# Mutating a nanobody against a Flavobacterium lipocalin-like protein

The starting design is a 124-residue nanobody (VHH), modelled against a lipocalin-like domain-containing protein from Flavobacterium.

Target: MKNFIPRIISVFFLLSSVHFYCQEKTNDCKEIYGKWKTYYMQLPFGIDSKDKSETWVFNENGTLTVDEKMSRYTLDEDCSKFTIEGDLNFFSIKITGDTLFMSKRVLPHESYIFRLKRN

Starting nanobody: QVQLVESGGGLVQPGGSLRLSCAASGFTGGSYVLGWFRQDPGKEREFVAALDIIDGDTAYADSVKGRFTISRDNAKNTLYLQMNNPKPEDTAVYYCARMQVLRGGGRYNVYFYWGQGTQVTVSS

Computed backbone of the complex, before any changes:
């Protein structure tokens, strides 16, 4: 059938738009703002870290505090990634309820893995 | 200057044992992980085992779990890989490695220092 008429294409684009909105990301990134405490961290190659009690504060003004060190950060448009200014690699993020999942890839197949609770 | 020198490679029969050593020098303080990697010609290096120098926590590749043991002699600054019950698939050049972990202020980065490698051959 060569007549995938404009209306069929329009329905497909509308479904794609609905699917895009259903990706569970914040439109204005509000869910990440606030205070989070790390309760799990894994080094590359699956080594669990005992040094996993950091506190992360994401502010709306573009500042990020990790324990006592403040840096500037930038979220991407769909709030799935952020970068700390001066850092070469980004963090990938996902929020589910009161849990923030983060990862930072530092080798082709290896990442730091974090789980944080809203505090 | 960081230096890692492997030794103890050679020919071993299946079901036997071999112990690799890595003499480490030139390290300054800080947090790091020591490890063993291996490589076949033309392939990427493969993780074998690692040890966190702060708490002694270890990790192993699934292919070597229960057969290989990583350990460290702090007084001699020497890392070991005990290879028990080796298989022909364990044939490779084995590299000692240091993974320097930088953790200040949310900047999680890694840098590797490598040794020159030592050949392990498991007869088939």

With each chain numbered sequentially, the binder sits on two neighbouring patches. Its framework residues F37 and F47 pack on target F45, while V33 in CDR1 and A50 in CDR2 meet target I47. CDR3 reaches across the target's strands, where binder Y108 lies against M41, E54, Y112 and F114, and binder R103 forms a salt bridge with target D51 nearby.

All structures and binding effects here come from prediction, not laboratory measurement.

## D52E and Y108R

With D52E and Y108R in place, the binder is predicted to bind far worse than the start, and has no reliable pose. Binder D52 only grazes the target, but Y108 packs into a largely hydrophobic patch and hydrogen-bonds to target E54. Arginine may suit that patch poorly, though neither mutation is tested alone.

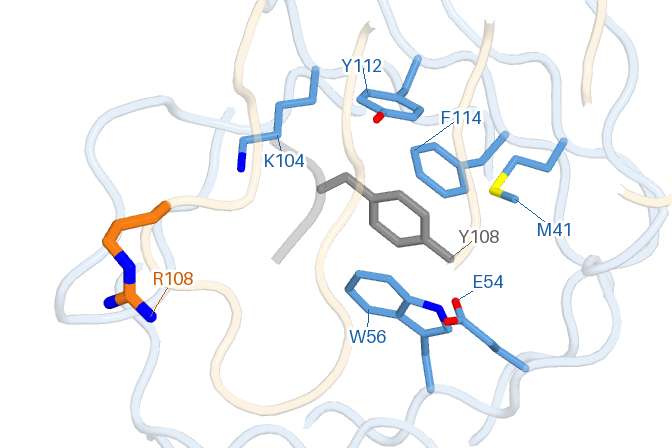
Y108R laid onto the earlier pose near target E54, Y112 and F114, with the old side chain gray, the new one orange and target residues blue. Only one of the repeated predictions is pictured each time, with dashes for its possible hydrogen bonds; the text counts only contacts that most of the models share.

## V101R, G105Y and V110M

Next come V101R, G105Y and V110M, and the predicted outcome is a steep decline, without a trustworthy pose. Binder V101 had rested on target Y112, V110 on V106 and L107, and G105 had brushed V66, K69 and I84. All the replacements are larger, so crowding is a possible cause.

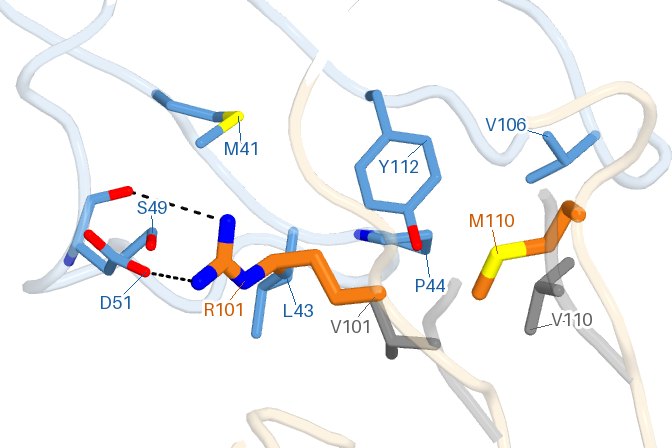
V101R and V110M near target L43, P44, V106 and Y112.

## I53E

Introducing I53E increases predicted affinity, making this the best design so far. Neither side chain at this CDR2 position holds a steady target contact. Elsewhere, binder F37, E44 and A59 gain packing, while M99 loses target P44, V110 loses L107 and R107 loses a hydrogen bond to the E85 backbone. These shifts do not clearly explain the gain.

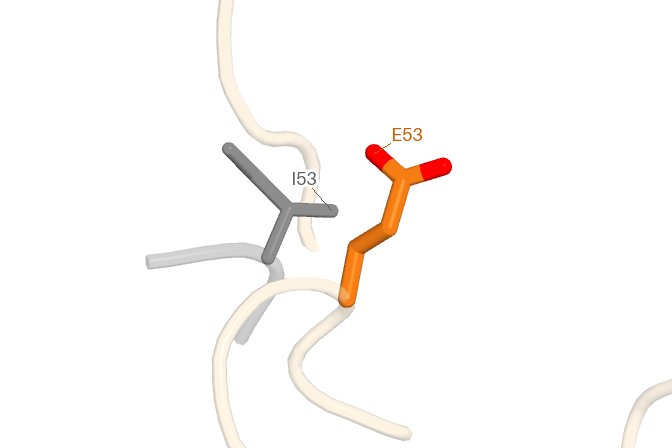
I53E, with no target residue close enough to draw.

## G104D, R107F and Y108L

For this binder, combining G104D, R107F and Y108L is predicted to hinder binding severely, leaving the pose unresolved. Binder G104 had little contact, and R107 sat near the like charge of target K69. Y108 has more to lose: a hydrogen bond to target E54 and packing that now includes W56 and F91. Its replacement is a plausible, unproven culprit.

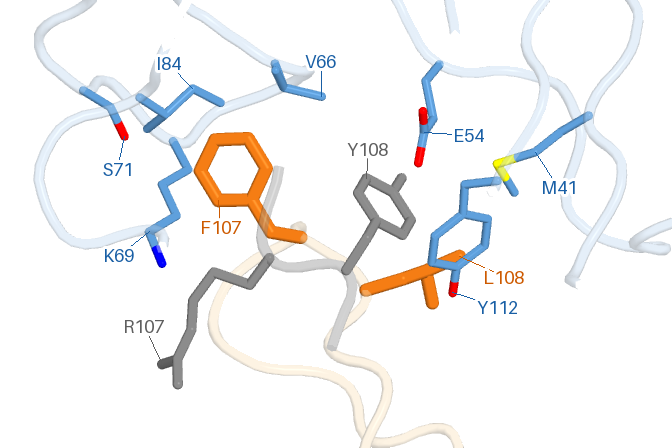
Y108L and R107F near target E54, V66, K69, I84 and Y112.

## V101Y, R107F and N109S

Predicted binding after V101Y, R107F and N109S is better than that of the best design so far, and all three are kept. Binder Y101 retains valine's contacts with target L43 and Y112, adding packing on P44 and a hydrogen bond to its backbone. F107 trades a likely repulsion from target K69 for packing on I84 and D87. S109 gives up a hydrogen bond to target K104 but keeps the backbone bond to Y112. The aromatic rings look useful, though the credit belongs to the set.

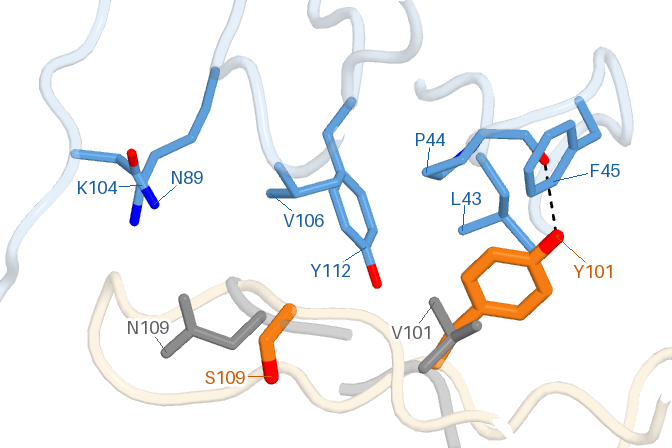
V101Y and N109S near target L43, P44, K104 and Y112.

## Y101S

With Y101S in place, the binder is expected to bind worse. Serine holds none of tyrosine's contacts with target L43, P44 and Y112. The pose shifts, and binder D52 and D55 lose their salt bridges to target K50. This lone mutation suggests that tyrosine's reach helps seat the binder.

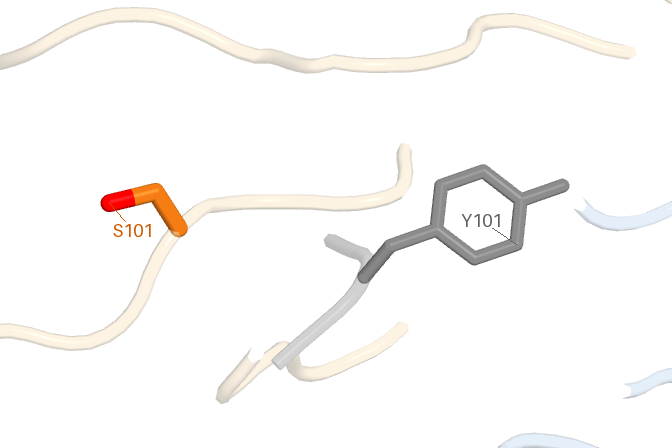
Y101S, with the old binder laid onto the new pose and no target residue close enough to draw.

## G105T, G106F and Y108S

The next change combines G105T, G106F and Y108S. The modelled outcome is a large decline, with no dependable pose. Both binder glycines lie lightly against the target near V66 and I84, where side chains may not fit. Serine also removes Y108's packing surface, so the cause is ambiguous.

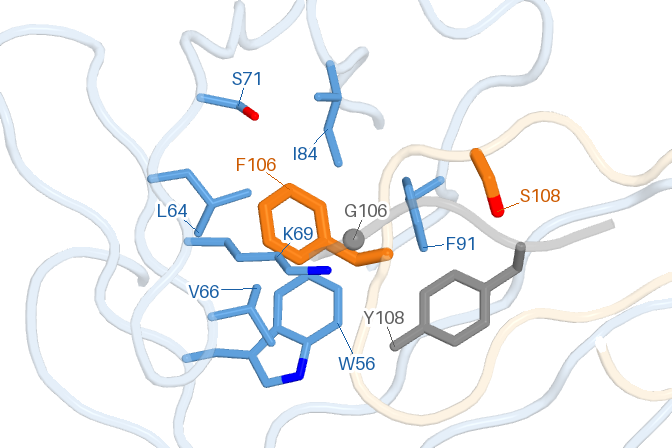
G106F and Y108S near target W56, V66, I84 and F91.

## D57S, T58A and Y108L

Introducing D57S, T58A and Y108L sharply decreases predicted affinity, and no convincing pose emerges. Binder T58 only skims target I47, but serine removes the charge that paired D57 with target K50. Leucine, meanwhile, cannot make Y108's hydrogen bond to target E54. Either loss could matter.

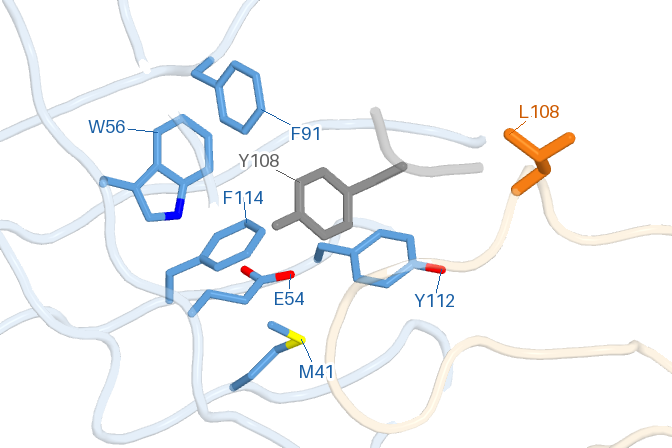
Y108L laid onto the earlier pose near target E54, W56, F91 and Y112.

## Y108L

For this binder, Y108L alone is predicted to hinder binding greatly, and the pose becomes uncertain. That makes this mutation sufficient to explain the previous result. In this background, the binder apparently depends on tyrosine's bond to target E54, its broad packing among W56, F91, Y112 and F114, or both.

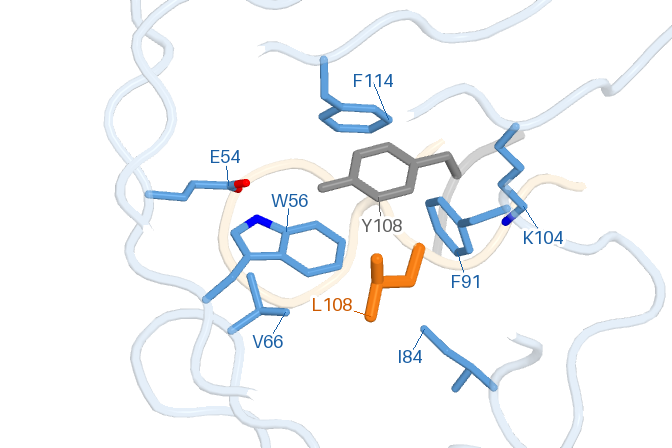
Y108L near target E54, W56, F91 and F114.

## D52S and Y108L

Computed binding after D52S and Y108L is far worse than that of the best design so far, again without a reliable pose. Binder D52 had packed on target I47 and paired with K50. Since Y108L is so damaging alone, this says little about serine at 52.

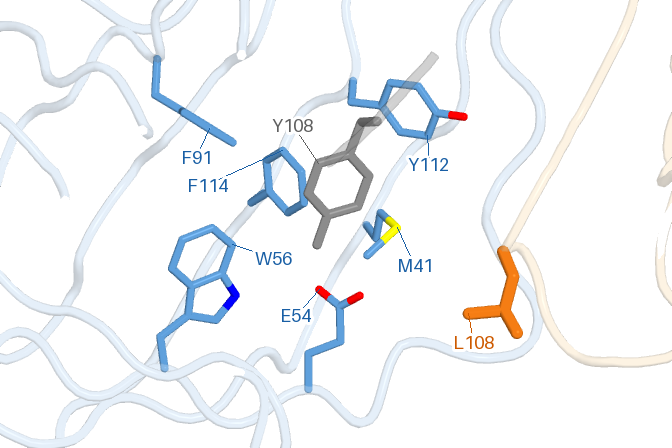
Y108L laid onto the earlier pose near target M41, E54, Y112 and F114.

## L34M

With L34M in place, the binder is predicted to bind worse. Neither residue at this CDR1 position steadily touches the target, yet binder V110 loses its packing on target P44. The effect is presumably indirect, and the contacts do not reveal how it arises.

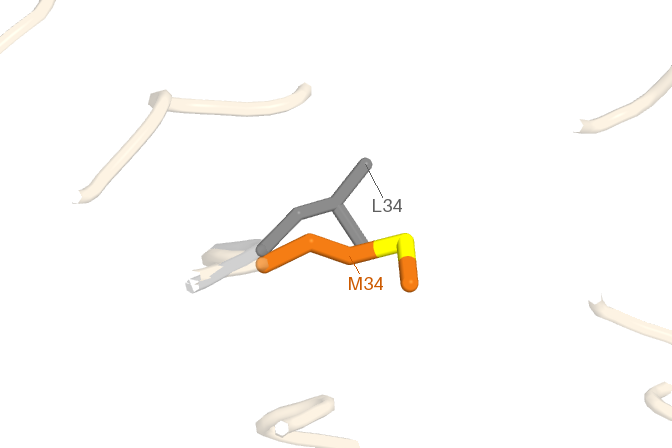
L34M, with the old binder laid onto the new pose and no target residue close enough to draw.

## Q100D, G104D and Y108L

The binder now receives Q100D, G104D and Y108L. The predicted outcome is an improvement, and all three carry forward. Binder position 100 has no steady contact before or after, but D104 forms a new salt bridge with target K69. L108 packs on target F91, K104, Y112 and F114, giving up W56 and E54. Binder R103 now pairs with E54, and G106 gains a backbone hydrogen bond to target K104.

These polar links may compensate for the missing tyrosine. However, G104D also accompanied Y108L in an earlier variant that fared badly, so D100 or the intervening Y101 and S109 probably matter too.

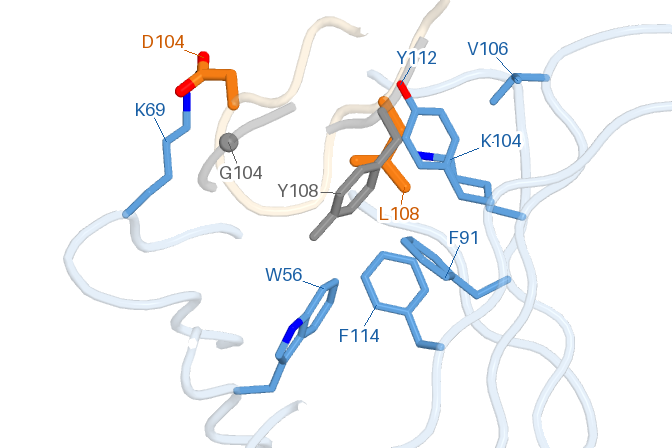
Y108L and G104D near target K69, F91, K104, Y112 and F114.

## G29F and D52S

Introducing G29F and D52S increases predicted affinity, giving a new best design so far. Binder position 29 stays without steady contact, while S52 drops the salt bridge to target K50 and just brushes I47. Binder D55 and D57 also lose their K50 bridges, instead hydrogen-bonding to the target backbone at K50 and D48, respectively. D55 picks up packing on I47 as binder V33 loses it. CDR2 may fit better this way, but neither mutation is isolated.

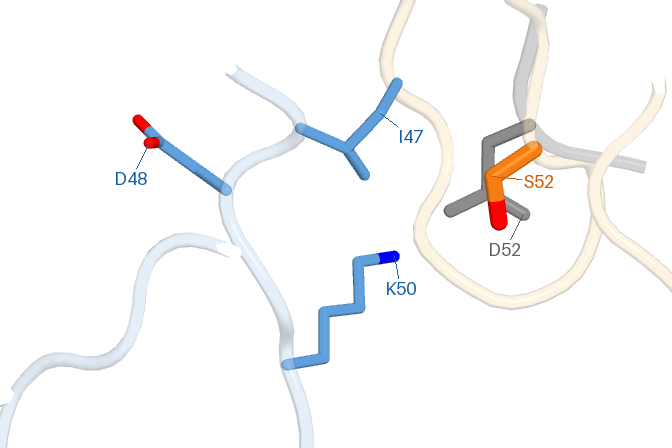
D52S near target I47, D48 and K50.

## Y101H, R103N and D104S

For this binder, Y101H, R103N and D104S together are expected to hinder binding badly. Binder H101 keeps target L43 and Y112, hydrogen-bonding to the latter, but loses P44. N103 makes only a hydrogen bond to target E54, where arginine had packing and salt bridges to D51 and E54. S104 likewise reduces the K69 salt bridge to a hydrogen bond. Neutral polar groups seem poor substitutes for these charges, though the lost P44 contact may contribute.

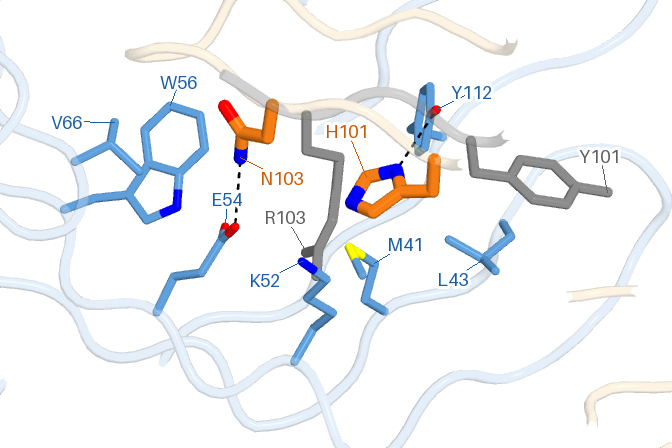
Y101H and R103N near target M41, L43, E54 and Y112.

## R103M and F107T

Predicted binding after R103M and F107T is far worse than that of the best design so far. Binder M103 still packs on target M41 and Y112 and adds K52, but cannot form salt bridges. T107 loses phenylalanine's packing on target I84, G86 and D87. Both losses plausibly count.

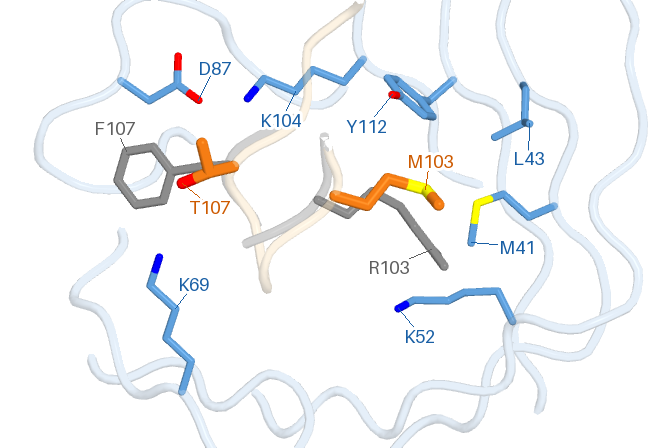
R103M and F107T near target M41, K52, D87 and Y112.

## What this target wants

The best design overall carries G29F, D52S, I53E, Q100D, V101Y, G104D, R107F, Y108L and N109S. It is predicted to bind far better than the start, with a confidently modelled interface.

Final nanobody: QVQLVESGGGLVQPGGSLRLSCAASGFTFGSYVLGWFRQDPGKEREFVAALSEIDGDTAYADSVKGRFTISRDNAKNTLYLQMNNPKPEDTAVYYCARMDYLRDGGFLSVYFYWGQGTQVTVSS

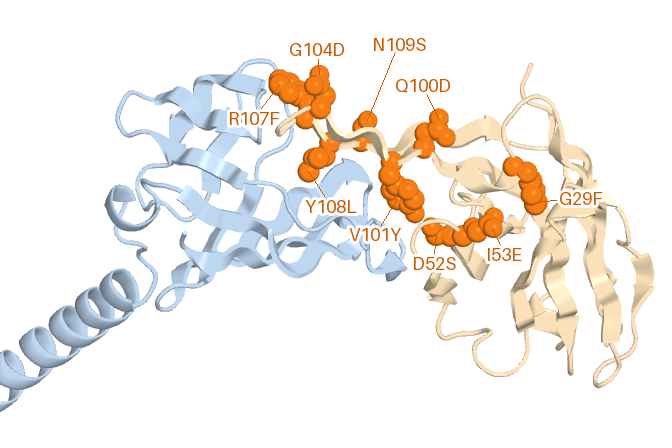
The final complex, with the target pale blue, the binder pale orange and side chains that differ from the start as orange spheres.

The predictions favor hydrophobic cover for the target's F45 loop, supplied by binder F37, F47, M99 and F112, with CDR2 lying against target I47 and the nearby backbone. Salt bridges to target K50 appear dispensable.

In CDR3, they favor tyrosine at 101 against target L43, P44 and Y112, and phenylalanine at 107 against I84 and its adjoining loop. Complementary charges flank these contacts: binder R103 for target D51 and E54, and binder D104 for target K69. Position 108 needs a sizeable side chain against the target's aromatic patch, either tyrosine or, with the right accompanying mutations, leucine.

The predictions argue against serine at binder position 101, methionine at 34 and swapping Y108 for leucine alone. Enlarging binder G105 or G106 and neutralizing R103 also look risky, although those changes appear only in combinations.